The target is a DUF2378 family protein from Myxococcaceae.

Target sequence: MVVARASQHGGTASMQSQASTAVAPSRHIFGHAMEGLLRVLGPEPTDEDLRVLHRLGMSLDALEVTYPLEAHLALLDHLVQSRWAQLPGDEGYAALGRATVEAYEGTLMGRVLLQMLRVLGPERVLYRLTKTFRSTNNYTETQVREVGPRHFEVWINVALRPGFVRGLLEQGLCFAGAHGVRVGQMVGRDGCAVYYVRWDAPEPLPA

Starting minibinder sequence: DDFRRRFRFRFDDDDDDDFSDLLASDLIDRLLDLFGLDDDDDEPVRRKLRKAFKEASEVDLRELREKLKFMFFFFA

Every structure here is a prediction, and every binding outcome is inferred from those structures rather than measured.

## Variant 1

Q: What does Phe74Trp do in the binder's fourth helix?

A: Computed binding stays about level. Neither aromatic residue yields a reliable placement on the target, so there are no contacts to compare. The starting design remains the baseline.

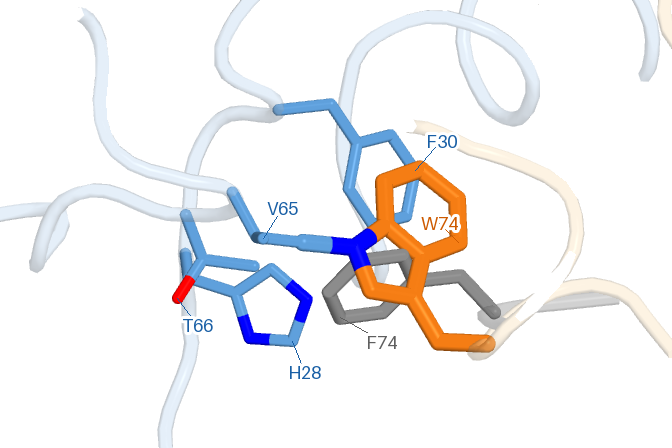
Phe74Trp near target His28, Phe30, Val65 and Thr66, with the old side chain gray, the new one orange and target residues blue. In every panel, a dashed line is a polar contact in that particular model; some don't hold up in repeat predictions, and the text doesn't count them.

## Variant 2

Q: How does Leu34Met + Lys67Asn + Phe75Asn fare?

A: It is predicted to bind more tightly and becomes the baseline. A credible pose appears. In helix 2, Met34 touches target Ser135 and hydrogen-bonds through its backbone to target Lys131. In helix 4, Asn67 meets target His32, while Asn75 rests on target Arg134 and hydrogen-bonds to its backbone. The three mutations share the credit.

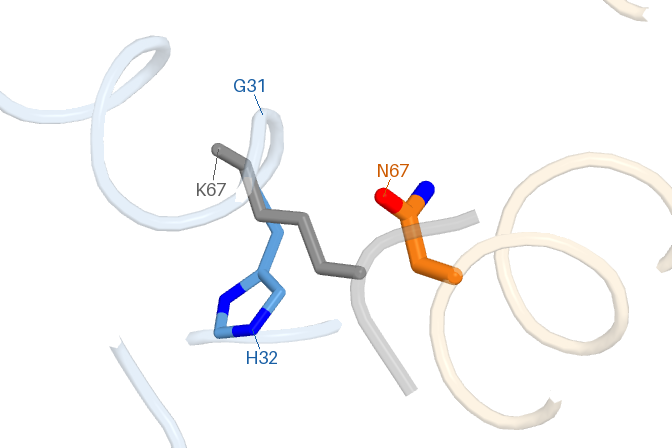
Lys67Asn beside target Gly31 and His32, with the old binder overlaid on the new pose.

## Variant 3

Q: What follows from Phe3His + Gly36Trp + Leu64Trp?

A: The calculation strongly disfavors it, and we keep the baseline. No dependable pose remains. Binder Leu64, in helix 4, had nestled against target Leu108 and Met109, and loop residue Gly36 had grazed target Arg128. Tryptophan may crowd either site, whereas binder Phe3 had no stable contact to lose.

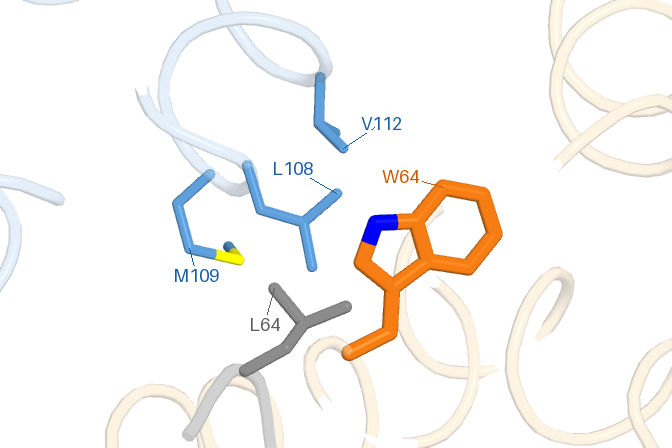
Leu64Trp with target Leu108, Met109 and Val112.

## Variant 4

Q: What about Phe7Ile + Phe9Arg, in helix 1 and the following loop?

A: Computed binding goes down, so the baseline holds. Binder Phe7 had lain against target Glu35, Leu38, Arg39, Leu60 and Leu63, and Phe9 against target Gly31 and Leu63. Neither replacement keeps a steady contact, and the pose moves. The flat rings probably suit this partly hydrophobic patch better.

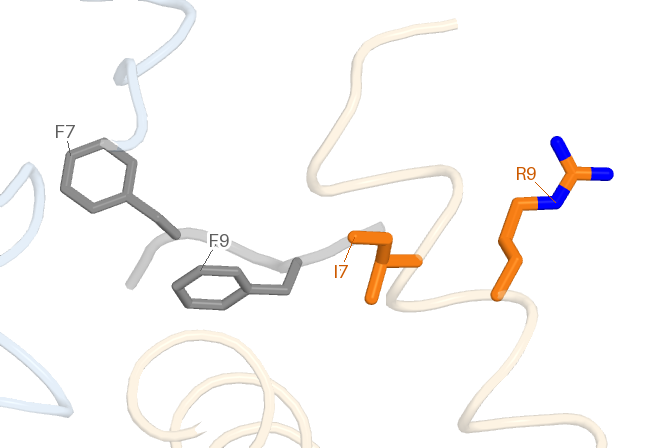
Phe7Ile + Phe9Arg, with the old binder overlaid on the new pose and no target residue within drawing range.

## Variant 5

Q: How does Ala56Leu + Phe74Asp compare?

A: The calculation favors it, and both mutations carry forward. Loop residue Leu56 touches target Leu108, as alanine did. Binder Phe74 had leaned on target His28, Phe30 and Asn138; Asp74 keeps the Phe30 contact and hydrogen-bonds to His28. That polar pairing may help, though it is not tested alone.

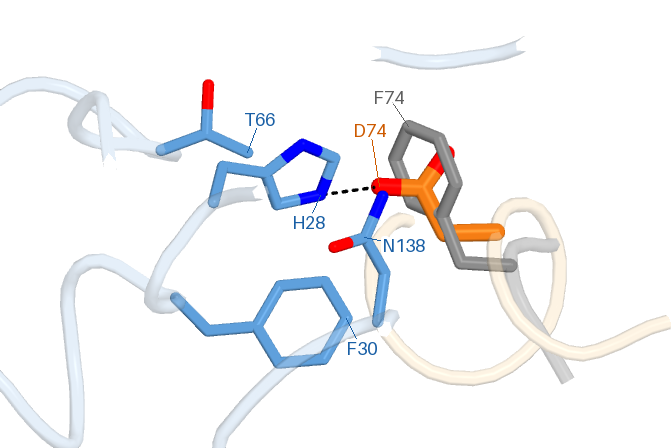
Phe74Asp among target His28, Phe30, Thr66 and Asn138.

## Variant 6

Q: Does Phe70Tyr, one added hydroxyl in helix 4, matter?

A: It is predicted to boost binding and joins the baseline. Both rings sit on target Val65, and the hydroxyl shows no hydrogen bond to the target. Binder Leu64 regains target Leu108, but other contacts fade, so the cause is unclear.

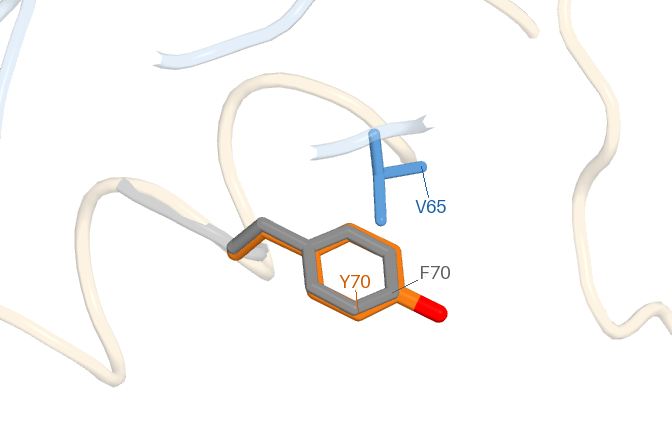
Phe70Tyr next to target Val65.

## Variant 7

Q: Where does Leu31Val + Leu37Phe + Leu64Ile leave us?

A: It is inferior by the score and is set aside. In helix 2, Val31 keeps leucine's contact with target Met116. Loop residue Phe37 retains target Leu120 but trades Arg128 for Met116, and Ile64 loses target Val112. The salt bridge from binder Asp42 to target Arg124 also breaks, perhaps disturbed by the nearby ring.

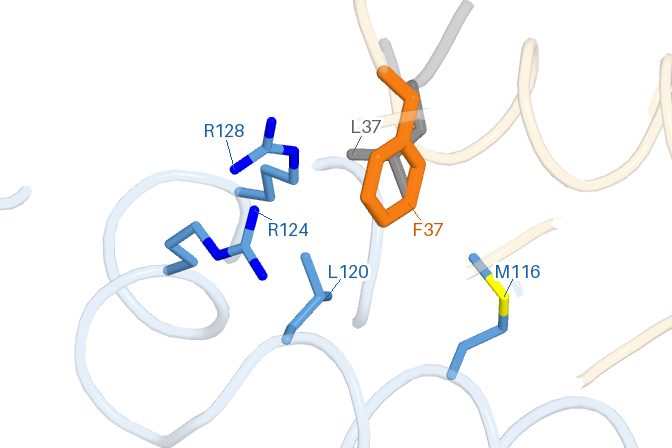
Leu37Phe with target Met116, Leu120, Arg124 and Arg128.

## Variant 8

Q: What is the effect of Arg4Val + Lys48Arg + Met71Val?

A: Computed binding goes up, giving a new baseline. Binder Val4 just brushes target Arg39, where arginine had no lasting contact. Arg48 in helix 3 still lies along target Gln115 and Val119, and Val71 in helix 4 along target Phe30 and Ser135. Binder Arg5 gains a backbone hydrogen bond to target Arg39, and Tyr70 reaches target Phe30. These small adjustments single out no one mutation.

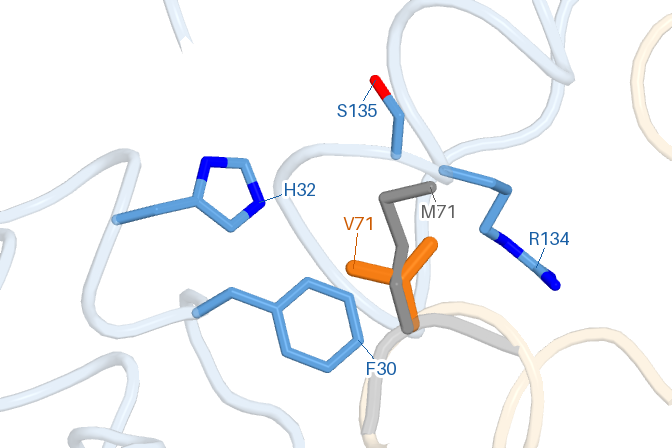
Met71Val with target Phe30, His32, Arg134 and Ser135.

## Variant 9

Q: What happens with Phe3Tyr + Phe7Tyr + Phe9Val?

A: It is predicted to bind more weakly, so the baseline stands. All three positions let go of the target, including binder Phe3's contact with target Gly42 and Pro43. Backbone hydrogen bonds from binder Arg8 and Arg10 to target Leu63 vanish too. This segment's attachment seems sensitive to the shape and polarity of its rings.

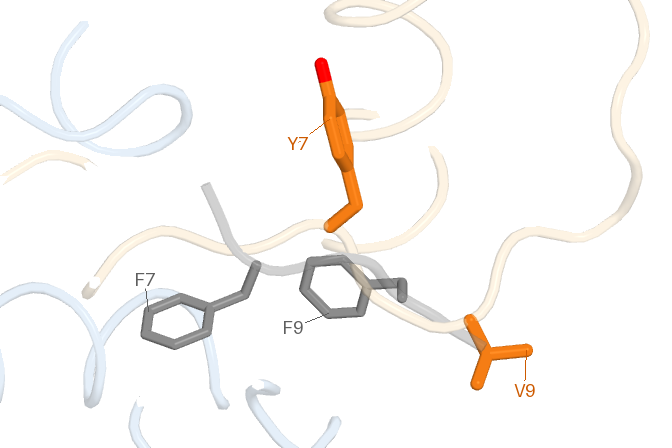
Phe7Tyr and Phe9Val, with the old binder overlaid on the new pose and no target residue near enough to show.

## Variant 10

Q: How does Leu56Tyr fare, in the loop before helix 4?

A: Computed binding falls sharply, and leucine stays. Leu56 only skimmed target Leu108, whereas tyrosine presses on target Leu108, Arg111 and Val112 and hydrogen-bonds to Arg111 and the Leu108 backbone. However, binder Arg5 and Phe7 lose their contacts with target Arg39. Accommodating the ring may cost more elsewhere than it earns locally.

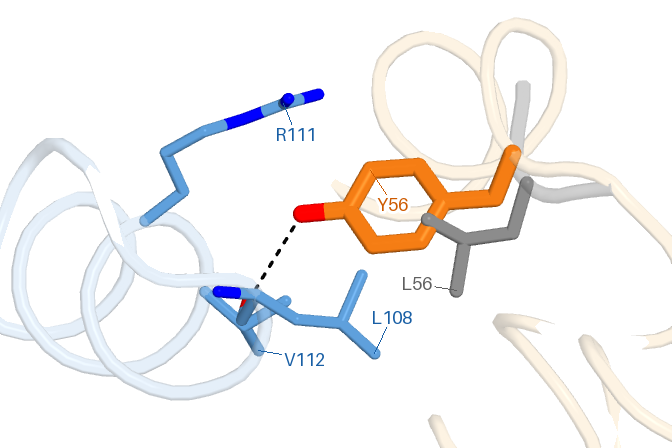
Leu56Tyr against target Leu108, Arg111 and Val112.

## Variant 11

Q: What comes of Arg8Phe + Met34Phe + Leu64Asn?

A: It is far inferior by the score and is dropped. The pose becomes unreliable. Binder Arg8 had paired backbones with target Leu63, Met34 had touched target Lys131 and Ser135, and Leu64 had covered target Leu108, Met109 and Val112. Polar asparagine plausibly suits that greasy patch poorly, though any of the three could be responsible.

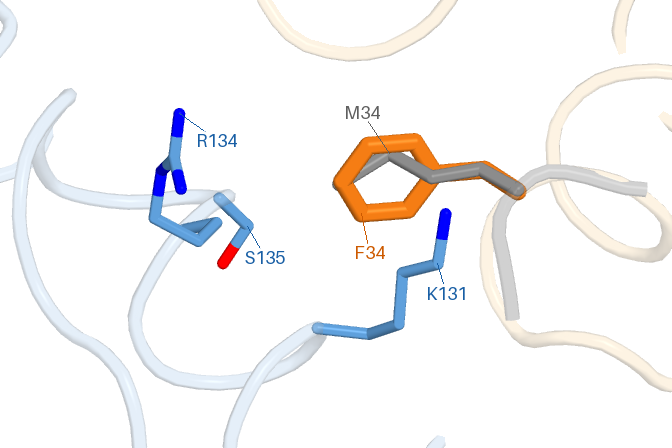
Met34Phe near target Lys131, Arg134 and Ser135.

## Variant 12

Q: And Arg6His + Arg8Asn + Asp60Ser?

A: The calculation disfavors it, leaving the baseline unchanged. In helix 4, Ser60 still touches target Leu108. Binder His6 loses arginine's faint contact with that residue, Asn8 loses the backbone pairing with target Leu63, and neighboring contacts loosen. Even a backbone bond may depend on which side chain is attached.

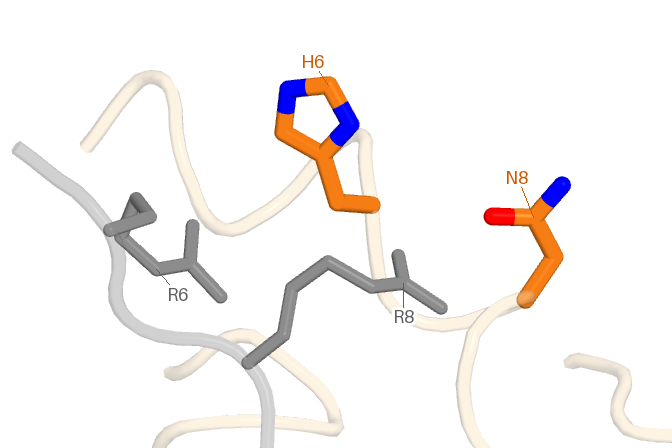
Arg8Asn and Arg6His, with the old binder overlaid on the new pose and no target residue close enough to appear.

## Variant 13

Q: What does Phe35Tyr + Val45Ala do in helices 2 and 3?

A: It is predicted to diminish binding and is not kept. Tyr35 trades target Lys131 for Leu120 while retaining its other partners. Binder Val45 had spanned target Met116, Val119 and Leu120, but alanine reaches only Val119, which probably leaves this hydrophobic surface underfilled. Binder Asp41 also replaces Asp42 in the salt bridge to target Arg124.

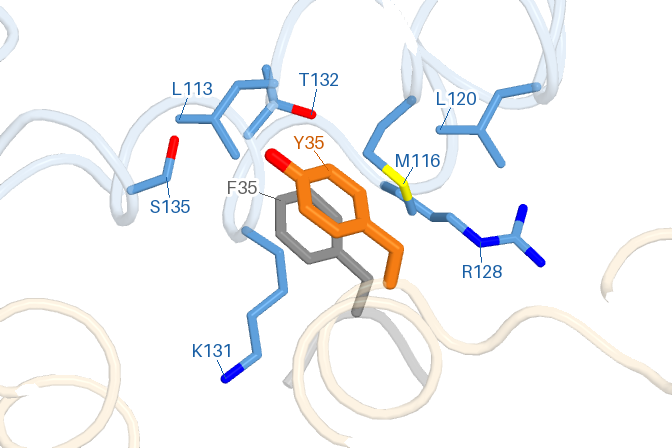
Phe35Tyr with target Leu113, Met116, Leu120, Arg128, Lys131, Thr132 and Ser135.

## Variant 14

Q: How does the design respond to Arg8Asn + Tyr70Leu?

A: Computed binding declines, and we retain the baseline. Binder Leu70 keeps tyrosine's partners, target Phe30 and Val65. Asn8 again forfeits the backbone pairing with target Leu63, the pose shifts, and binder Arg5 and Phe7 lose contacts. The repetition casts suspicion on Arg8Asn without isolating it.

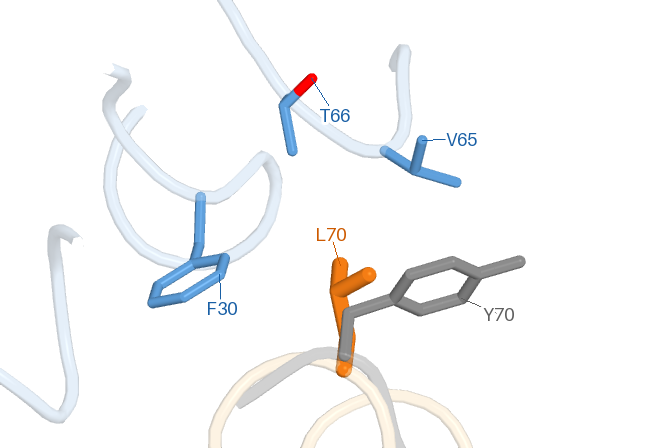
Tyr70Leu beside target Phe30, Val65 and Thr66.

## Variant 15

Q: What results from Arg48Tyr + Leu64Ala + Asn75Tyr?

A: Weaker binding is predicted, so none carries forward. Binder Tyr48 keeps arginine's contacts and adds a hydrogen bond to target Gln115. But Ala64 no longer reaches target Met109 or Val112, and Tyr75 swaps a hydrogen bond to the target Arg134 backbone for packing on Arg134 and Asn138. The pose moves, and the losses apparently outweigh the gains.

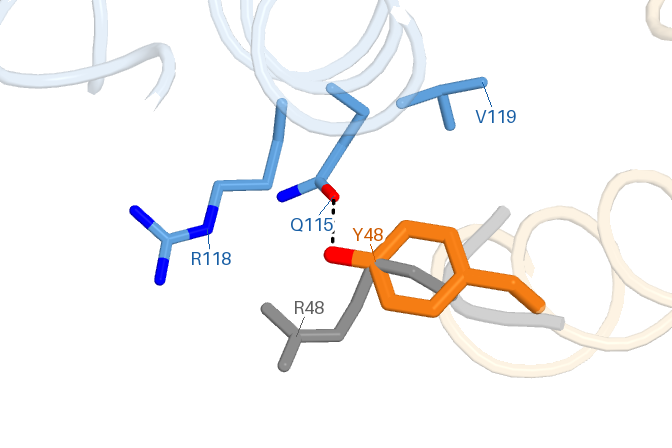
Arg48Tyr alongside target Gln115, Arg118 and Val119.

## Variant 16

Q: What does Phe9Leu do on its own?

A: It is predicted to bind much more weakly, and phenylalanine stays. The binder's ring had touched target Gly31, His32, Glu35 and Leu63. Leucine holds none of them steadily, and binder Arg5 and Phe7 lose contacts too. Together with the arginine and valine variants, this suggests that position 9 needs the ring's shape as well as hydrophobicity.

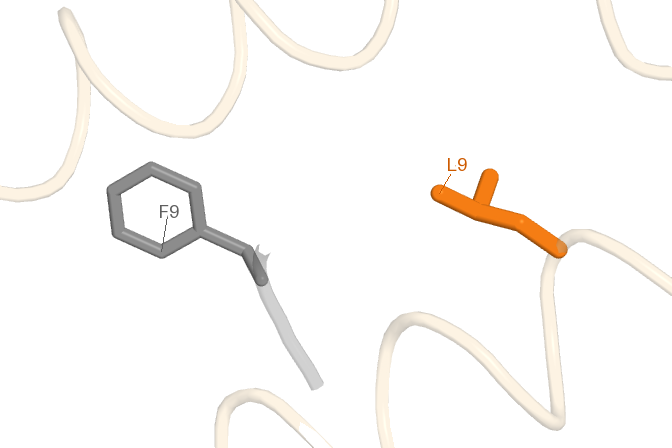
Phe9Leu, with the old binder overlaid on the new pose and no target residue within drawing range.

## Variant 17

Q: How does Ala52Val + Asp60Glu + Leu64Ile compare?

A: It is superior by the score and becomes the baseline. In helix 3, Val52 reaches target Gln115, where alanine had no steady contact. Binder Glu60, one carbon longer than aspartate, keeps target Leu108 and adds a salt bridge to target Arg111. Ile64 gives up target Val112, as in variant 7, so it may simply be tolerated. The new contacts seem to offset losses at binder Arg5 and Phe7.

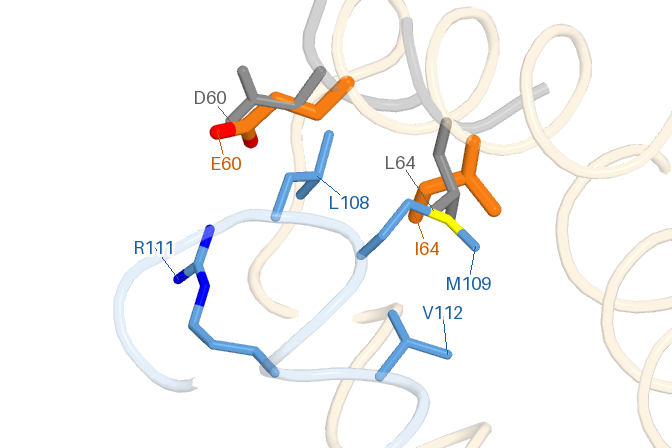
Leu64Ile and Asp60Glu with target Leu108, Met109, Arg111 and Val112.

## Variant 18

Q: What is the outcome of Asp16Pro + Leu37Phe + Pro44Glu?

A: The calculation disfavors it heavily, and the baseline stays. Binder loop position 16 has no stable contact either way, and position 44 in helix 3 still grazes target Val119. Phe37 loses target Arg128, and binder Asp42 loses its salt bridge to target Arg124, both as in variant 7. The ring is a suspect, though moving prolines could also alter the backbone.

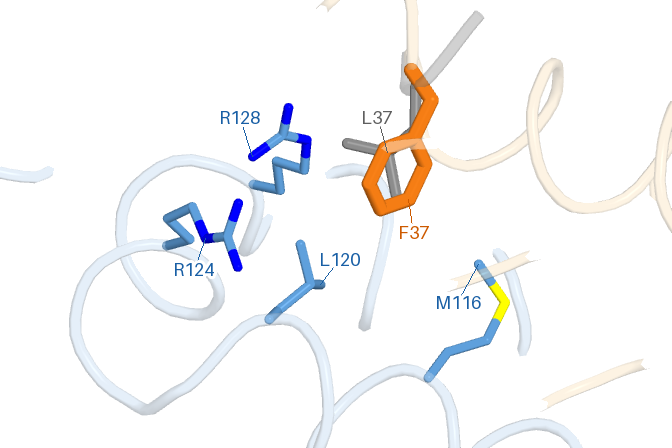
Leu37Phe with target Met116, Leu120, Arg124 and Arg128.

## What the predictions favor

Variant 17 is the best design overall. It is predicted to bind far more tightly than the start, with a confidently modelled interface.

Final sequence: DDFVRRFRFRFDDDDDDDFSDLLASDLIDRLLDMFGLDDDDDEPVRRRLRKVFKELSEVELREIRENLKYVFFDNA

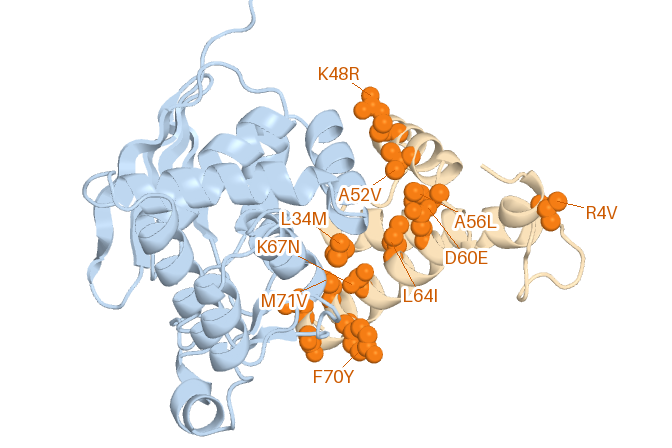
The whole final complex, with the target pale blue, the binder pale orange and side chains that differ from the start as orange spheres.

The predictions favor hydrophobic side chains along the target surface from Leu108 to Leu120. Binder Leu31, Phe35, Leu37, Val45, Leu49 and Phe53 cover target Val112, Leu113, Met116, Val119 and Leu120, while Leu56, Ile64 and Leu68 cover target Leu108 and Met109. Position 64 appears to want a medium aliphatic residue, leucine or isoleucine.

Around this core, they favor matched polar partners: binder Asp42 and Glu60 for target Arg124 and Arg111, Arg48 for target Gln115, Asp74 for target His28, and Asn75 for target Arg134 and the Asn137 backbone. Nearby, binder Tyr70 rests on target Val65, and Val71 on target Phe30 and Ser135.

The clearest things to avoid are tyrosine at binder position 56 and leucine at 9, each tested alone. Evidence from combined mutations also argues against phenylalanine at 37, alanine at 45, and tryptophan, asparagine or alanine at 64. Every variant altering binder Phe7, Arg8 or Phe9 is disfavored, so they are best retained, even though they are not among the final model's interface contacts.